# Shaping a minibinder against a SnoaL-like protein

The starting design is an 85-residue minibinder that rests two helices and a strand against its target, a SnoaL-like domain-containing protein from Actinomycetes.

Target: MSLTYQQQYVLDGLAGRAAILNLDARHNRLYSDGDLVGWITTFRHSGATYVRSGESFNDLRTAFDGGGGLRLVTVDHEIVVDGVDATQKCVALLLRDNQLQASGTFTDRLVYERGGWYFTSRALEWDHATRESALSV

Starting binder: GTLRVQLDKQIVKMAVEQAGYIVPPNFEDDDYNEIARLLVEGGYSFIQFDEDGNPWLVIASEEQALEFLEALERAFEIVRRRKQQ

The predicted pose of the binder on its target:
Amino acid sequence: MSLTYQQQYVLDGLAGRAAILNLDARHNRLYSDGDLVGWITTFRHSGATYVRSGESFNDLRTAFDGGGGLRLVTVDHEIVVDGVDATQKCVALLLRDNQLQASGTFTDRLVYERGGWYFTSRALEWDHATRESALSV
Amino acid sequence: GTLRVQLDKQIVKMAVEQAGYIVPPNFEDDDYNEIARLLVEGGYSFIQFDEDGNPWLVIASEEQALEFLEALERAFEIVRRRKQQ
Repeated sequence: MSLTYQQQYVLDGLAGRAAILNLDARHNRLYSDGDLVGWITTFRHSGATYVRSGESFNDLRTAFDGGGGLRLVTVDHEIVVDGVDATQKCVALLLRDNQLQASGTFTDRLVYERGGWYFTSRALEWDHATRESALSV
Repeated sequence: GTLRVQLDKQIVKMAVEQAGYIVPPNFEDDDYNEIARLLVEGGYSFIQFDEDGNPWLVIASEEQALEFLEALERAFEIVRRRKQQ
């Protein structure tokens, strides 16, 4: 009574989606807590990239703009798992004092390594933001 | 380990596509929602409900995995045939 290769692939995909949603939650909490060191651990330890509204960051420490009363929430996650690789698209909401500051879209690539999922790239495009440049400070 | 994932149209769509079924080009979100509904209404042991009443896929054994995959195939075929009429 063994699963076929295709059957295991289906189950691995479902497990991958569940684990990636947990990674999203952890990423968002660490961002909101202002925990730069923790936030970096949600990304692959090397070679990860971050793009925010067209600006590329190869050093995640310079990309980080979390904390400061900001709360990041993501919803509507569309996740495709293909073995040890995955892609995600989701809606990002940024709040301060329960007031929406910006909304946008993450477009992500992920990898499974060493028993866990990690972002290899995150591209955030804000569709609507306040004129205040808090998101880039 | 036990697989636990909330059952919704996105999970169903991913499972159907990864299983390699031939999906008609006119399948829409409502068709995947109907497959999910058939899985819930089937009374299977791999379906559990959280405190808010949302259905979850909970697979703790290879036997449950096979039951789920067989149920998925049957539910897919039911909806596919209805869509083709």

The binder's first helix follows a target helix, with Ile11, Met14 and Gln18 facing the stretch from target Gln6 to Arg17. Its third helix sets Ala65, Leu66, Phe68 and Leu69 against the target's N-terminus and that same helix, while its first strand lies by target Leu14 and Ala15.

Every structure here, and every gain, loss or tie, is a computed estimate rather than a measurement. Each step edits the binder and is compared with the incumbent, the best design so far.

## The first helix and its neighboring strand

Step 1 is Q18M. Binder Gln18 lies against target Tyr9 and Val10, hydrogen-bonds to the backbone of target Val81, and uses its own backbone to bond with target Gln6. Predicted binding is stronger, and Met18 joins the incumbent. It gives up the Val81 bond but keeps the rest and adds target Gly13, while binder Met14 reaches Val81. Better coverage of this largely nonpolar surface probably outweighs the lost bond.

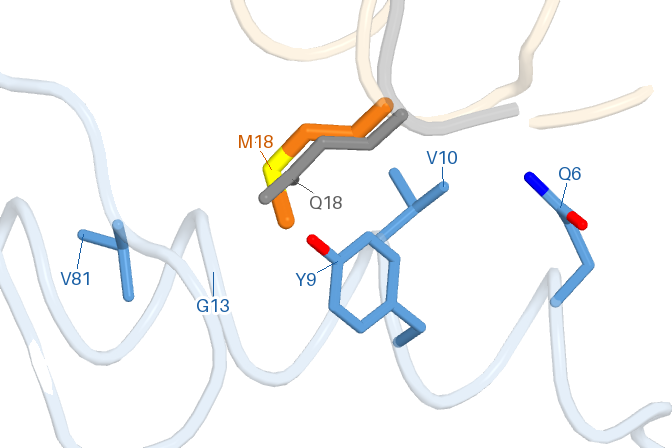
Q18M beside target Gln6, Tyr9, Val10, Gly13 and Val81, with the old side chain gray, the new one orange and target residues blue. Here and below, any dashes link polar atoms that lie close in one sampled model; some don't hold up in repeat predictions, and the text doesn't count them.

Step 2, V5N, changes a strand residue resting on target Ala18. The variant is expected to be a weaker binder. Asn5 bonds to the backbone of target Leu14 instead. Binder Leu3 trades target Ala15 for Leu11, and binder Met14 leaves target Val81. The new bond may not repay the cost of taking an amide out of water.

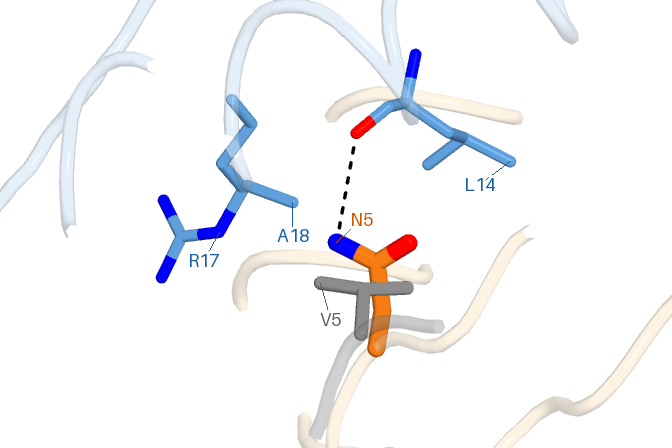
V5N with target Leu14, Arg17 and Ala18.

In step 3, A15L enlarges a residue that only grazes target Val10 and Leu14. The edit is predicted to be severely damaging. No reliable bound arrangement emerges, so there are no contacts to read. Leucine plausibly needs more room than the facing helices leave.

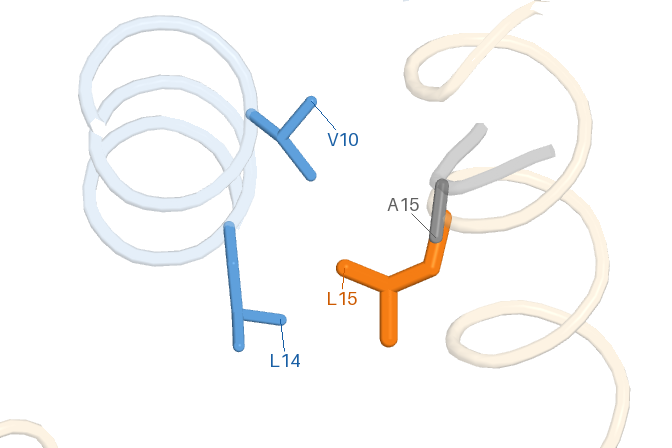
A15L with target Val10 and Leu14.

Step 4 tries M14L, where the binder's methionine spans target Gly13, Leu14, Arg17 and Val81. This is predicted to weaken binding. The new leucine keeps target Leu14 and Arg17 but misses Gly13 and Val81. Both side chains are hydrophobic, so shape is the likely difference.

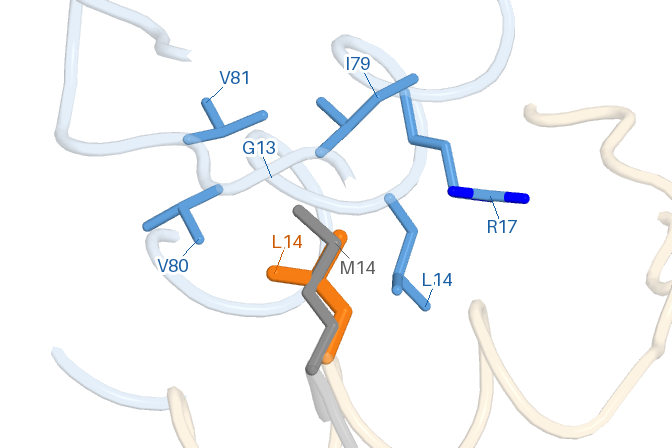
M14L with target Gly13, Leu14, Arg17 and Val81.

## The two contact helices and the strand beside them

Step 5 combines M18R+L66I. Binder Met18 covers target Tyr9, Val10 and Gly13, and binder Leu66 touches target Leu3. Predicted binding is much stronger, and both edits enter the incumbent. Arg18 keeps methionine's contacts and adds hydrogen bonds to the backbone of target Tyr9 and Val81. Ile66 touches target Met1 as well as Leu3. Elsewhere, binder Gln10 bonds to the backbone of target His77, and binder Met14 leaves target Val81. Arginine seems well suited, with a nonpolar stem for packing and a tip that donates hydrogen bonds, but neither edit is tested alone, so the credit cannot be divided.

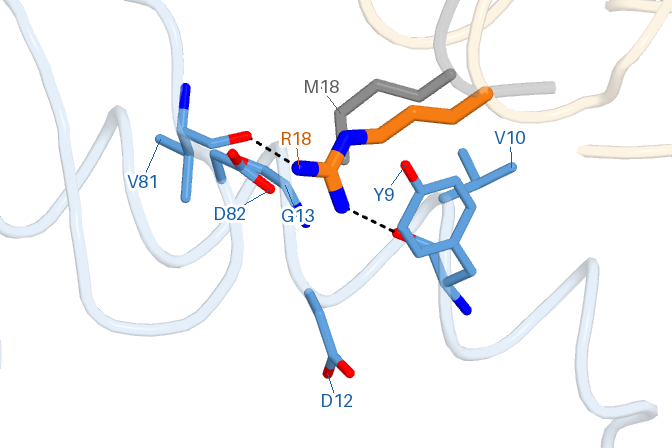
M18R with target Tyr9, Val10, Gly13 and Val81.

Step 6 is Q10K+A15P. Binder Gln10 hydrogen-bonds to target Arg17 and the His77 backbone and touches Glu78, while binder Ala15 skims target Val10 and Leu14. The pair is predicted to be highly damaging, and the model cannot place the binder with confidence. Proline tends to disrupt helices, and lysine could be repelled by target Arg17. Either edit might be responsible.

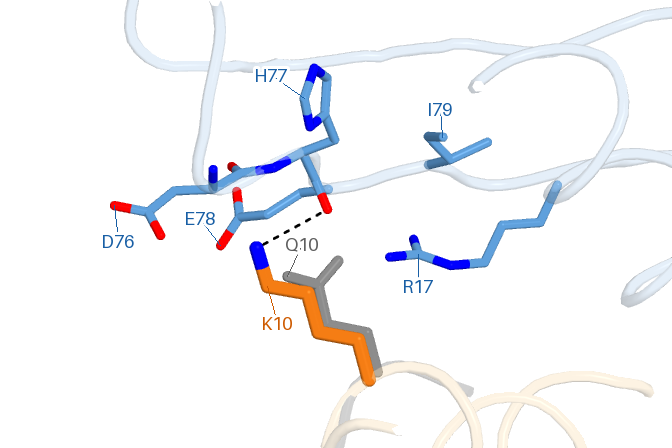
Q10K with target Arg17, His77 and Glu78.

Step 7 returns to V5N on the newer incumbent, where binder Val5 still rests on target Ala18. This time it is predicted to be tolerated, and the incumbent stays. Asn5 again bonds to the backbone of target Leu14, and now also leans on that residue. The neighboring contacts survive, which suggests that the cost of this edit depends on the surrounding design.

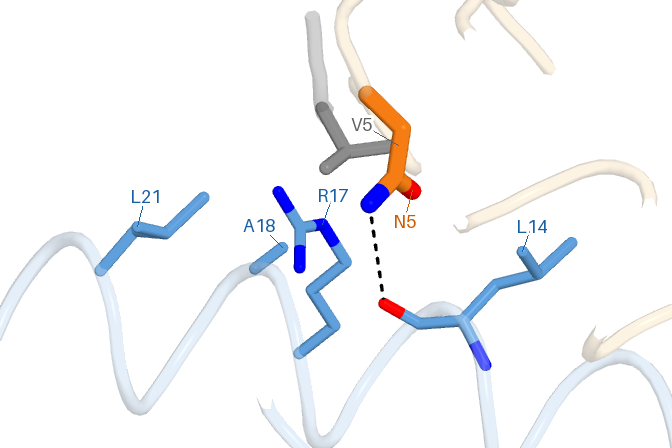
V5N with target Leu14, Arg17, Ala18 and Leu21.

Step 8 makes M14Q+L69F. Binder Met14 covers target Gly13, Leu14 and Arg17, and binder Leu69 meets target Gln7 and Val10. A much weaker binder is expected. Gln14 holds only target Leu14. Phe69 adds target Leu11, but binder Glu62 and Ile66 lose target Leu3, and binder Phe68 loses target Leu14. The amide may suit its nonpolar site poorly, or the ring may prop the third helix away; this step cannot separate the two.

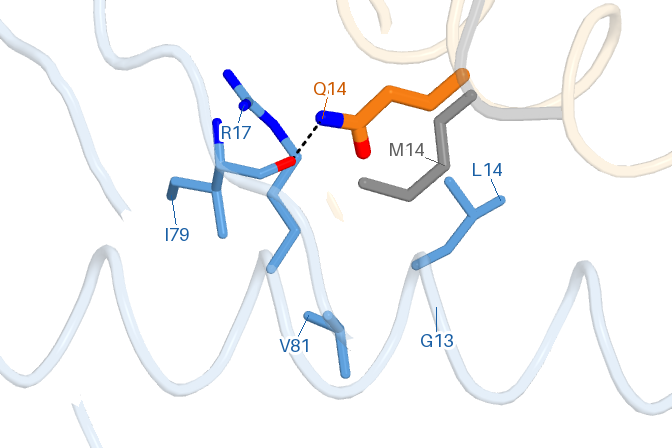
M14Q with target Gly13, Leu14, Arg17, Ile79 and Val81.

## The surface around target Leu14 and Arg17

Step 9, M14E, puts an acid in place of the methionine lying across target Gly13, Leu14 and Arg17. Predicted binding is weaker. Glu14 touches only target Leu14 and forms no salt bridge with Arg17. Binder Asp8 also loses its salt bridge to that arginine, and binder Gln10 loses target His77 and Glu78. Despite the nearby positive charge, this site appears to prefer nonpolar cover.

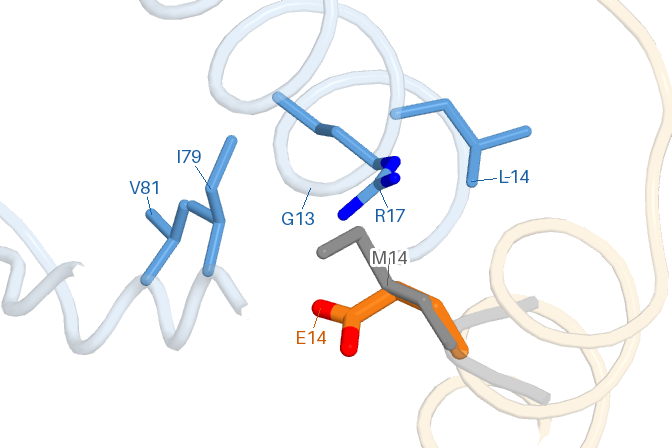
M14E with target Gly13, Leu14, Arg17, Ile79 and Val81.

Step 10 is I11A, shortening a side chain that presses against target Leu14 and Arg17. It is predicted to be advantageous, and the incumbent takes Ala11. The alanine only brushes those residues, and binder Met14 now reaches target Ile79. Binder Gln10 loses its hydrogen bonds to target Arg17 and His77, and binder Glu62 slips off target Leu3. Less bulk may let the helix settle, though the contacts alone do not explain the gain.

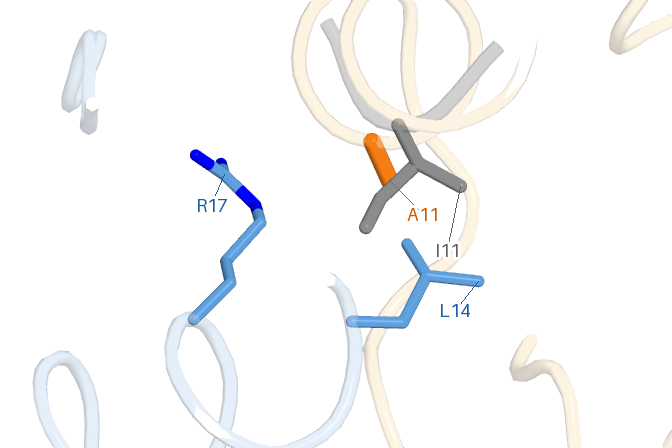
I11A with target Leu14 and Arg17.

In step 11, A15V replaces an alanine that now sits against target Leu14. The edit is predicted to weaken binding. Val15 touches target Val10 as well, but binder Met14 loses target Leu14. Binder Ala65 shifts from target Leu3 to Leu11, while binder Glu62 regains Leu3. As with leucine, extra bulk probably crowds a tight spot, and valine also favors helices less than alanine does.

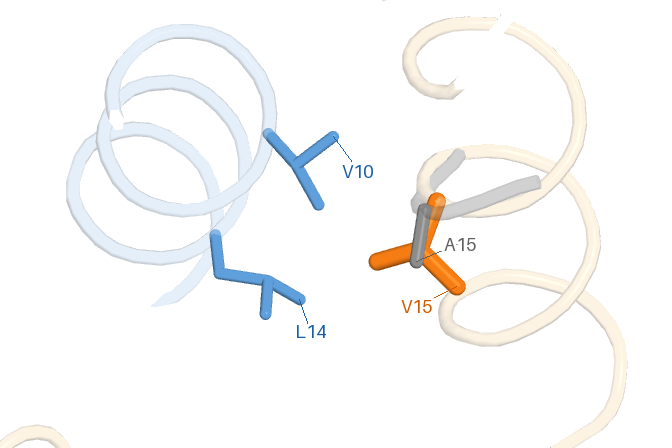
A15V with target Val10 and Leu14.

Step 12 pairs Q10R+I59G. Binder Gln10 lies against target His77 and Glu78, and binder Ile59, in the third strand, has only a faint contact with target Leu11. Predicted binding is far weaker. The binder shifts, and neither new residue keeps a stable contact. Binder Val5, Met14 and Ala65 lose target Arg17, Ile79 and Leu3, respectively. Glycine could loosen the binder's sheet, or the arginine could fit poorly.

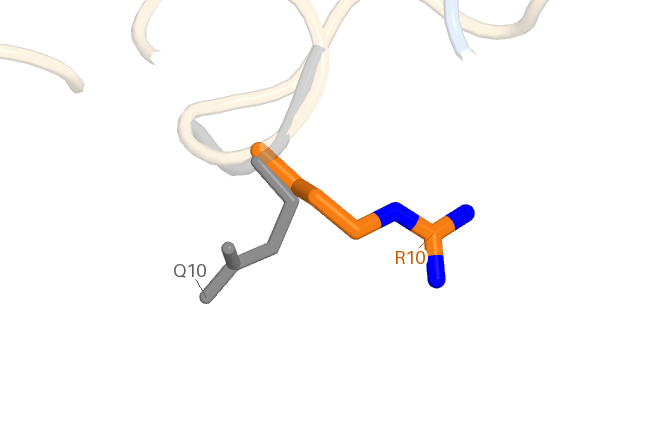
Q10R, with the old binder laid onto the new pose and no target residue close enough to draw.

Step 13 is R4A+Q10E. Binder Arg4 grazes target Ala18, and binder Gln10 still lies by target His77 and Glu78. The result is expected to be a far weaker binder, with no dependable placement on the target. Glutamate might be repelled by target Glu78, or Arg4 might support the binder's own fold. Because Gln10 is only ever replaced alongside another edit, its importance remains uncertain.

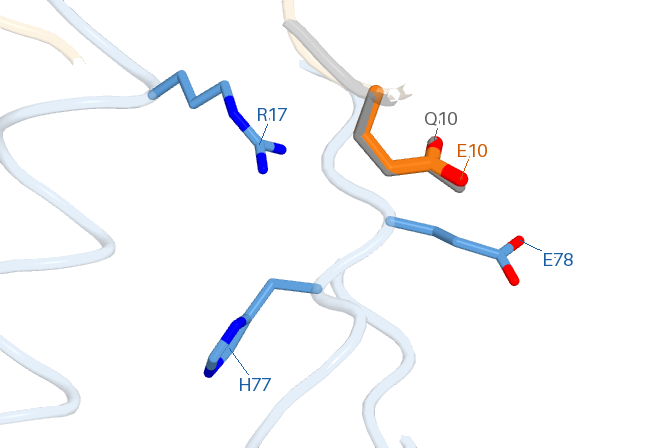
Q10E, with the variant laid onto the earlier design's pose near target Arg17, His77 and Glu78.

Step 14 tries M14I, where the binder's methionine now covers target Gly13, Leu14, Arg17 and Ile79. Predicted binding is about the same, so Met14 stays. Isoleucine keeps all of these except Ile79, while binder Gln10 gains target Arg17 and binder Glu62 gains target Leu3. Unlike leucine, glutamine and glutamate, it still covers target Gly13. That may be what matters, although those edits were made on earlier incumbents.

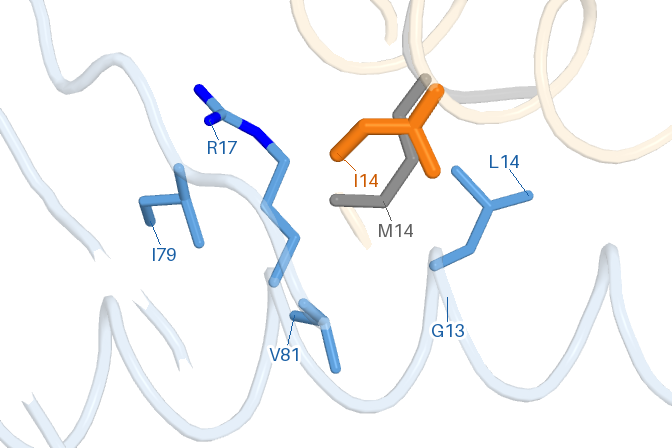
M14I with target Gly13, Leu14, Arg17, Ile79 and Val81.

## The rim of the interface

Step 15, E62I, alters a third-helix residue in light contact with target Met1, Ser2 and Leu3. It is predicted to be tolerated, leaving the incumbent unchanged. Ile62 settles against target Met1 and Leu3, but packing on a possibly mobile chain end may be worth little.

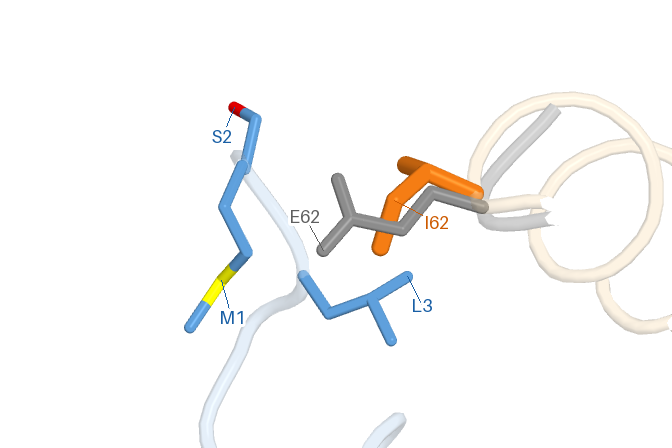
E62I with target Met1, Ser2 and Leu3.

Step 16 is I22E, at a loop residue with no lasting target contact. Predicted binding is essentially unchanged, and the edit is not kept. Glu22 also stays clear of the target, which probably explains why the new charge matters so little.

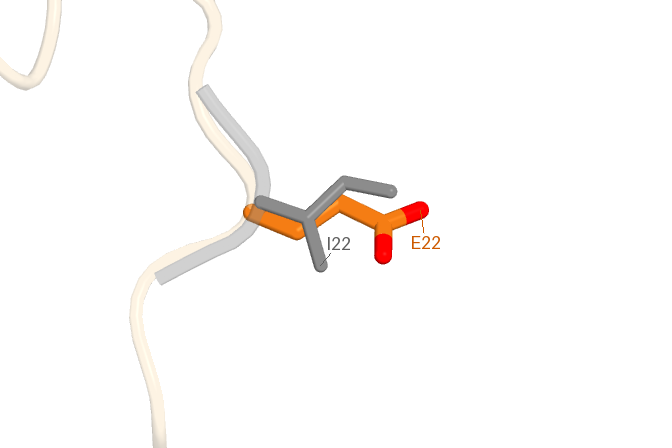
I22E, with no target residue close enough to draw.

## The complete interface

The best design comes from step 10 and differs from the start by I11A+Q18R+L66I. It is expected to be a much stronger binder, and its interface is modelled with confidence.

Final binder: GTLRVQLDKQAVKMAVERAGYIVPPNFEDDDYNEIARLLVEGGYSFIQFDEDGNPWLVIASEEQAIEFLEALERAFEIVRRRKQQ

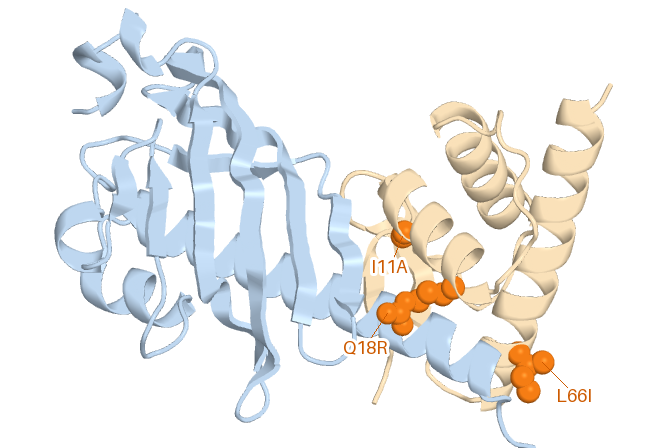
The final complex, with the target pale blue, the binder pale orange and the side chains that differ from the start as orange spheres.

The predictions favor a binder that fits closely along the target helix from Gln6 to Ala18. At binder position 18, they favor a long side chain covering target Tyr9, Val10 and Gly13. Arginine, which also bonds to the target backbone, does best, though it is tested only together with Ile66. Binder position 14 prefers a hydrophobe that covers target Gly13 and Leu14, either methionine or isoleucine, and positions 11 and 15 do best as alanine.

Around this center, the favored design keeps binder Leu3, Val5, Ala65, Ile66, Phe68 and Leu69 as nonpolar support, Asp8 paired with target Arg17, and Gln10 beside target His77 and Glu78. Binder positions 22 and 62 tolerate the edits tried. The predictions argue against bulk at binder position 15 and against leucine or glutamate at 14. They also caution, less certainly, against glutamine at 14, a charge at 10 and proline in the first helix.